Engineer: The target is a gammaproteobacterial ribonuclease P protein component: MVSFSFPRQRRLLSAGDFRHVFDQACYKAYCPGLLLLAAPSQTEETRLGFVIGKKHVRLAVNRNRIKRVVRDSFRHHQHDLPPLDIIVLAVKGAANIDTQQLHGQLDKAWRQLCRKAQTKSHQDGQAPKTRNRAAKHQA

The starting nanobody, numbered sequentially along its chain, is: EVQLVESGGGLVQTGDSLRLSCAASGSGVNLNNVAWFRQAPGKQRELVARVLGDGPTHYADFAKVRFTISRDTAKQTVYLQMSSLRPEDTAVYYCAVWQRGKWYWGQGTQVTVSS

In silico complex, binder last:
Amino acid sequence: MVSFSFPRQRRLLSAGDFRHVFDQACYKAYCPGLLLLAAPSQTEETRLGFVIGKKHVRLAVNRNRIKRVVRDSFRHHQHDLPPLDIIVLAVKGAANIDTQQLHGQLDKAWRQLCRKAQTKSHQDGQAPKTRNRAAKHQA
Amino acid sequence: EVQLVESGGGLVQTGDSLRLSCAASGSGVNLNNVAWFRQAPGKQRELVARVLGDGPTHYADFAKVRFTISRDTAKQTVYLQMSSLRPEDTAVYYCAVWQRGKWYWGQGTQVTVSS
């Protein structure tokens, strides 16, 4: 049975879990006011964590509302993603997030992460960028 | 149906090297998203190494210097080269492929490292 709950094994819990994503992130997706950073999961499942601080969203009730919307959206997409460790970061503009629009924006963001993480090879322009690819342009 | 068969495990001594192989077969199998996991007695299964698409390889901290994951798509085989083995590396090692929304697992191969 596919579970749509948000149990402990679907959460980033430790400082080490968060550091892994910050150190190893190779996929990004954006919503207005939010950055999704993803690295290959250290477990068998996709996991989610938040970094939404007072600097970007002053009131706790607003931070919790954003988290709830993101968790709800994640519950419905978690089985479609290849196993990733994902941090949702508040960035500039987070105070102005329209939570009614956020669901649709997140749907697009999850699909973008899924596409990037499952891509076998990008022939033109979709591959994860590396610094070494700049040298091929001059030929 | 994806099928994975690991081989190359065994009993070795501290400091030895060992190469694990994982033969993949079945209709539609690809090695785009592959990993090695391990499980020691009484512990949860943990990631050793992973390759996801054309992206860089990812390693657990304990494996980062000593282990190398690789793929040979012509042979449909995944490898784990392990060096400088320690007793703490004793575990059942599993090959895994993510396809069609789930992990497909091999049966596992035992690696035992004695003092």

Analyst: All structures and binding effects here are computed predictions, not laboratory measurements.

Engineer: The first step is Arg50Tyr, in the binder's CDR2. What happens?

Analyst: The modelled interface deteriorates sharply. Arg50 rests against the target's Pro40 and Pro83 and hydrogen-bonds to the Pro83 backbone. With tyrosine there is no reliable pose to compare, so the starting design remains the parent.

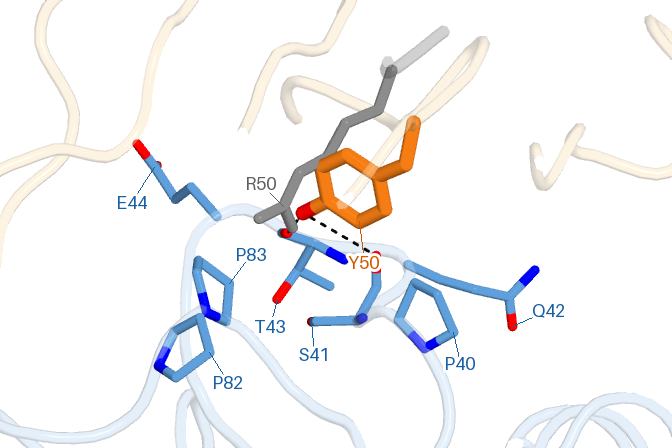
Arg50Tyr near target Pro40, Pro82 and Pro83, with the old side chain gray, the new one orange and target residues blue. In every panel, a dashed line is a polar contact in that particular model; the description keeps to bonds found in a majority of the models.

Engineer: What about Arg50Gln?

Analyst: Again the modelled interface deteriorates badly, with no dependable placement of the binder. Glutamine can donate hydrogen bonds but is shorter and uncharged, so it may not reproduce arginine's hold on the target's Pro83.

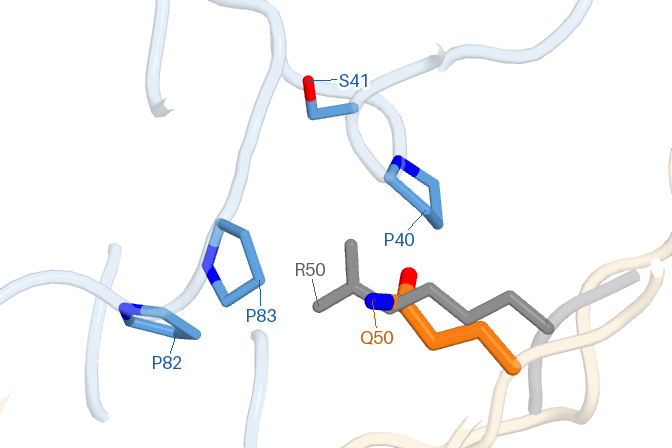
Arg50Gln with target Pro40, Ser41, Pro82 and Pro83.

Engineer: And Pro56Val, also in CDR2?

Analyst: The modelled interface improves, and this becomes the parent. Pro56 has no consistent target contact, while valine grazes the target's Cys26, Tyr27, Pro40 and Lys129. The pose shifts: binder Asp54 gains contact and a hydrogen bond with target Tyr27, and binder Gly53 forms a backbone hydrogen bond with target Ala117, though binder Phe37 leaves target Thr43. Removing proline's constraint may let the loop settle better.

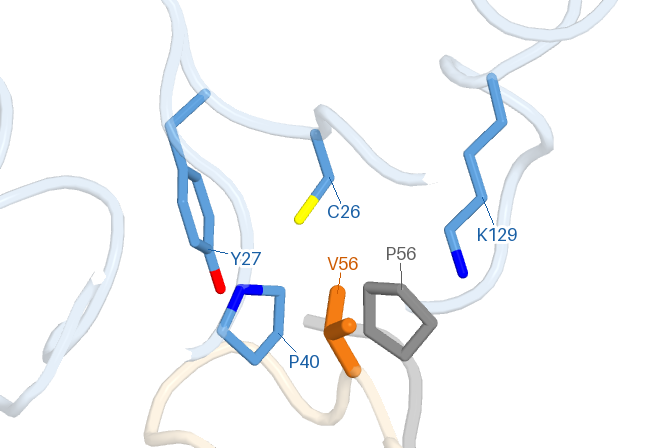
Pro56Val with target Cys26, Tyr27, Pro40 and Lys129, the old binder overlaid on the new pose.

Engineer: How does Arg50Asp fare on that parent?

Analyst: It makes the modelled interface deteriorate severely, leaving no trustworthy pose. Arg50 donates a hydrogen bond to the target's Pro83 backbone and leans on that residue. Short, negative aspartate is probably unsuited to either job.

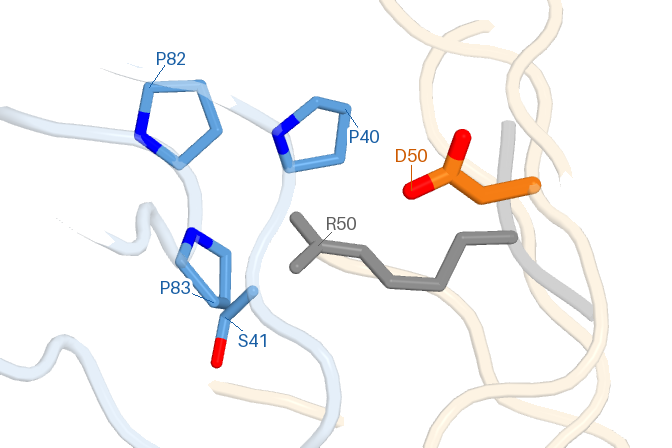
Arg50Asp beside target Pro40, Ser41, Pro82 and Pro83.

Engineer: Over in the binder's CDR3, what does Gly101Lys do?

Analyst: The modelled interface is essentially unchanged, so the parent stays. Glycine only brushes the target's His79, whereas lysine forms a salt bridge with the target's Asp80 in a shifted pose. Such pairs often add little when water competes for the charges.

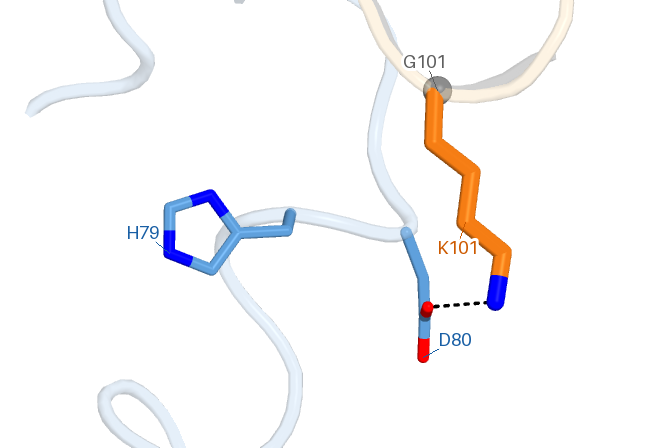
Gly101Lys with target His79 and Asp80, the old binder overlaid on the new pose.

Engineer: Next is Gly53His, in CDR2.

Analyst: The modelled interface holds level, and the mutation is not kept. Glycine bonds backbone to backbone with target Ala117. Histidine also bonds to that backbone and lies along target Ala117, Gln118 and Thr119, while the pose moves and binder His58 meets target His20. The extra contact brings no predicted advantage.

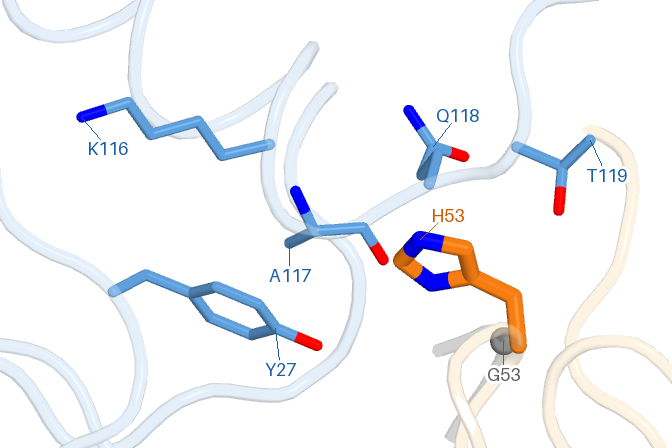
Gly53His with target Ala117, Gln118 and Thr119, the old binder overlaid on the new pose.

Engineer: What comes of Gly101Asp?

Analyst: Here the modelled interface deteriorates, so glycine stays. Aspartate makes fuller contact with target His79, and binder His58 reaches target His20, but the new negative charge sits close to the target's Asp80. Repulsion is the likely cost.

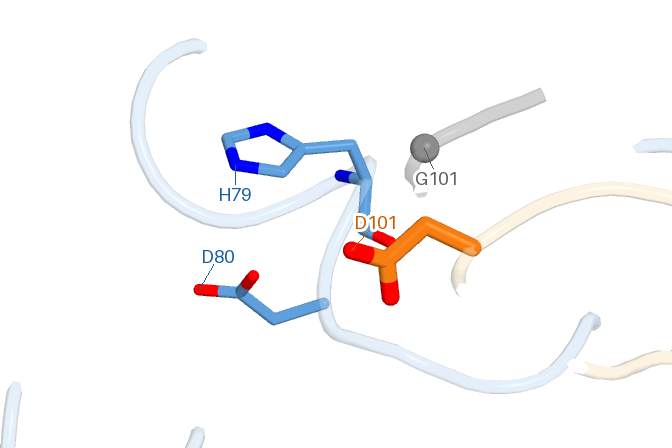
Gly101Asp next to target His79 and Asp80.

Engineer: And Gly101Ser?

Analyst: That leaves the modelled interface about where it is, and the parent stands. With a shift in pose, serine turns glycine's faint touch on target His79 into a hydrogen bond to its backbone. This position seems to tolerate neutral or positive residues without rewarding them.

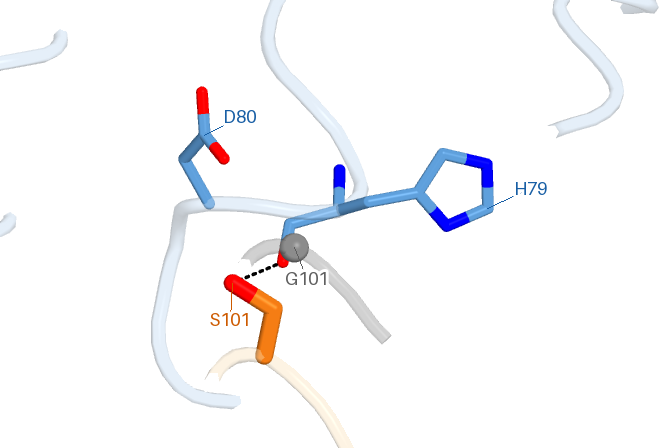
Gly101Ser next to target His79 and Asp80.

Engineer: What does Trp103Tyr do in CDR3?

Analyst: The modelled interface neither improves nor deteriorates appreciably, so tryptophan is retained. Both rings lie against target Glu44 and Pro83 and hydrogen-bond to the Glu44 backbone, suggesting either can serve. As the pose shifts, binder Arg50 trades its bond to the target's Pro83 backbone for those of Ser41 and Thr43. Binder Val56 settles on target Pro40, and binder Gly53 loses its bond to target Ala117.

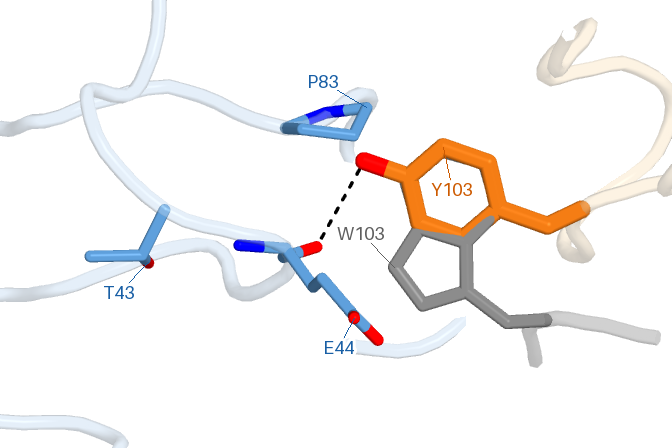
Trp103Tyr with target Thr43, Glu44 and Pro83.

Engineer: Back in CDR2, how about Asp54Asn?

Analyst: The modelled interface deteriorates, and the mutation is dropped. Asparagine keeps aspartate's contact and hydrogen bond with target Tyr27. The bond from binder Gly53 to target Ala117 disappears, but it also does so harmlessly in the previous step. The contacts leave this unexplained, though the lost charge may matter.

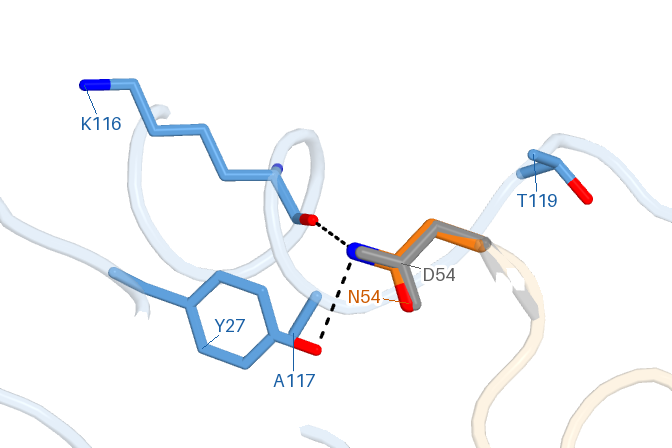
Asp54Asn with target Tyr27, Lys116 and Ala117, the old binder overlaid on the new pose.

Engineer: What follows from His58Leu, further along CDR2?

Analyst: With leucine the modelled interface improves, giving a new parent. Histidine rests on target Pro40, while leucine spans target His20, Pro40 and Gln42, so its nonpolar branches probably cover this patch better. Binder Val56 also closes on Pro40, and binder Arg50 gains a bond to the target's Ser41 backbone, although the bond between binder Gly53 and target Ala117 goes.

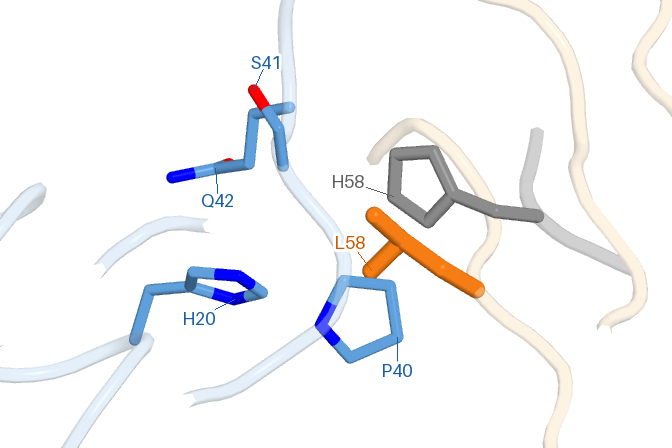
His58Leu with target His20, Pro40, Ser41 and Gln42.

Engineer: And Asp54Trp?

Analyst: The modelled interface deteriorates, so aspartate stays. Tryptophan gives up the contact and hydrogen bond with target Tyr27, instead bonding to the target's Lys116 backbone and lying against its Thr119. Taken with asparagine, this suggests a preference for a small acidic group.

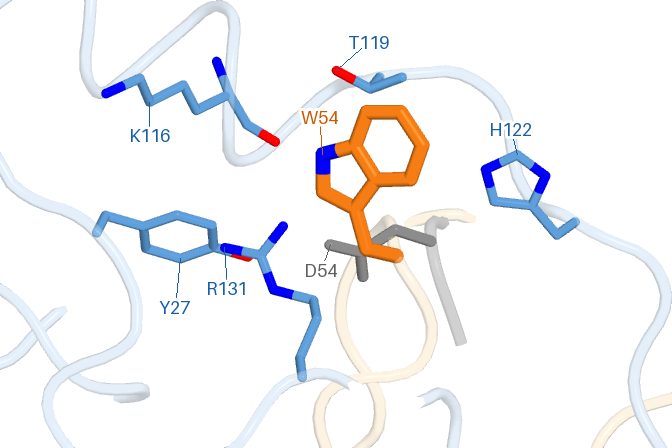
Asp54Trp with target Tyr27, Lys116 and Thr119.

Engineer: What does Arg50Tyr do on the parent carrying Val56 and Leu58?

Analyst: This time the modelled interface improves, and the variant becomes the parent. Arginine touches target Pro83 and bonds to the Ser41 and Pro83 backbones. Tyrosine keeps only the Pro83 bond but sits against both Pro40 and Pro83, and aromatic rings suit proline's flat, nonpolar faces. Binder Leu52 gains target Pro82, and binder Gly53 regains its bond to target Ala117 as binder Asn33 loses one there.

Engineer: Why does that differ from the first step?

Analyst: The parents differ only in Val56 and Leu58, which presumably position CDR2 so the ring fits. Whether it takes one or both is unresolved.

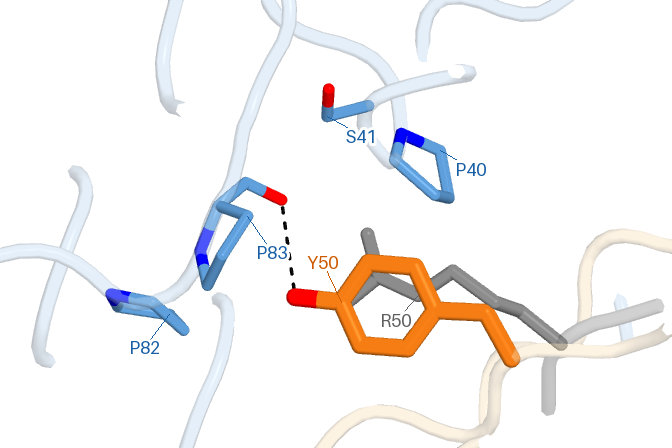
Arg50Tyr with target Pro40, Ser41, Pro82 and Pro83.

Engineer: What about Leu52Ile, in the same loop?

Analyst: It causes the modelled interface to deteriorate and is set aside. Leucine nestles among target Tyr27, Pro40, Pro82 and Leu84. In a shifted pose, isoleucine keeps Tyr27 and Pro40 but exchanges the others for Ala117, while binder Asn33 picks up Pro82. Branching nearer the backbone probably fits this hydrophobic patch less well.

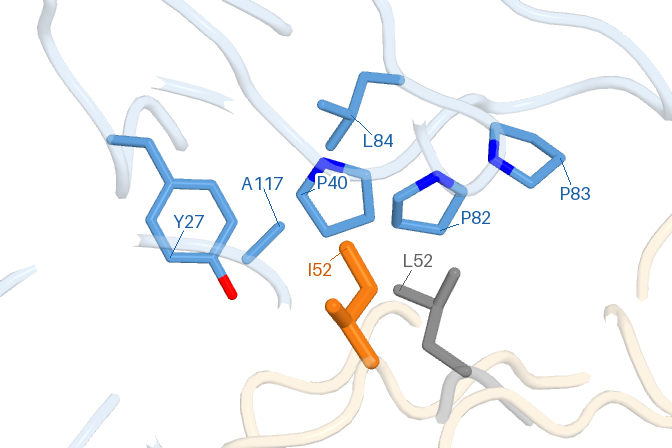
Leu52Ile with target Tyr27, Pro40, Pro82, Leu84 and Ala117.

Engineer: And its neighbour, Gly53Ala?

Analyst: No real change shows in the modelled interface, and the parent keeps glycine. Alanine loses the backbone bond to target Ala117 and touches target Gln118, while the pose shifts and binder Asn33 meets target Pro82. That bond appears dispensable.

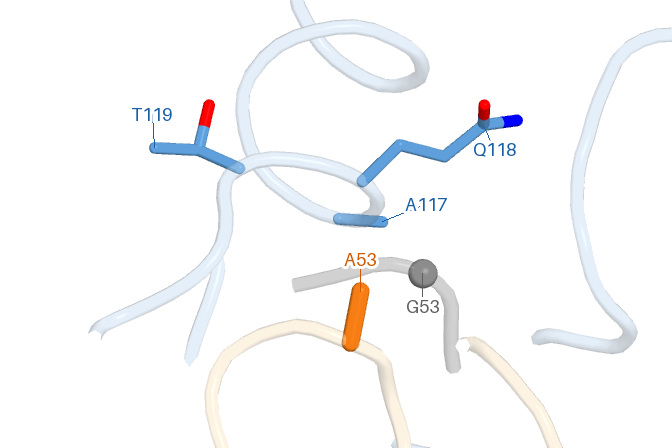
Gly53Ala with target Ala117, Gln118 and Thr119.

Engineer: What happens with Leu58Gly?

Analyst: The modelled interface deteriorates drastically, with no credible pose, so leucine stays. Glycine has no side chain to cover target His20, Pro40 and Gln42, and it may also loosen the binder's backbone.

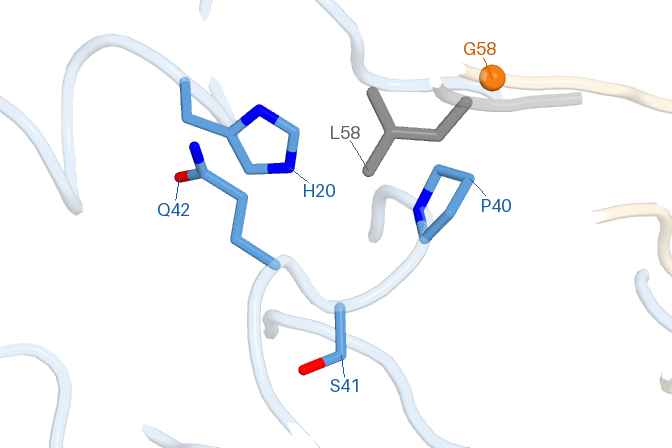
Leu58Gly with target His20, Pro40 and Gln42, the variant overlaid on the earlier design's pose.

Engineer: Which design is best overall?

Analyst: The one combining Pro56Val, His58Leu and Arg50Tyr. Its modelled interface is confidently placed and improves greatly on the start.

Its sequence is: EVQLVESGGGLVQTGDSLRLSCAASGSGVNLNNVAWFRQAPGKQRELVAYVLGDGVTLYADFAKVRFTISRDTAKQTVYLQMSSLRPEDTAVYYCAVWQRGKWYWGQGTQVTVSS

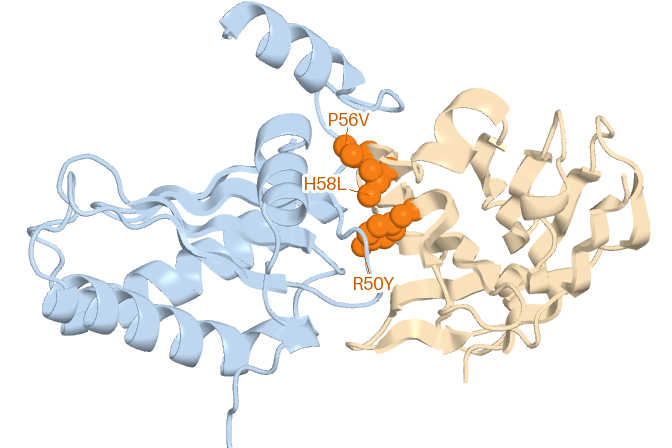
The final complex, with the target pale blue, the binder pale orange and side chains that differ from the start as orange spheres.

Engineer: So what does this target want from a binder?

Analyst: The predictions favor well-shaped nonpolar cover around the target's Pro40, Pro82 and Pro83. In the binder, that means leucine at 52 and 58, valine rather than proline at 56, and, with Val56 and Leu58 present, tyrosine at 50 bonding to the Pro83 backbone. They also favor aspartate at 54 facing target Tyr27, and accept either tryptophan or tyrosine at 103 against target Glu44 and Pro83.

Other binder contacts are never varied, so their weight is unknown: Trp98 lies on the target's Leu81 to Pro83, Asn33 bonds to its Gln118, and Leu47 meets its Gln42. Binder Phe37, Trp105 and the salt-bridging Arg45 surround target Glu44.

The predictions argue against glutamine or aspartate at binder position 50, isoleucine at 52, asparagine or tryptophan at 54, glycine at 58, and a negative charge at 101 near target Asp80. Extra contacts at 53 or 101 bring no expected gain in binding.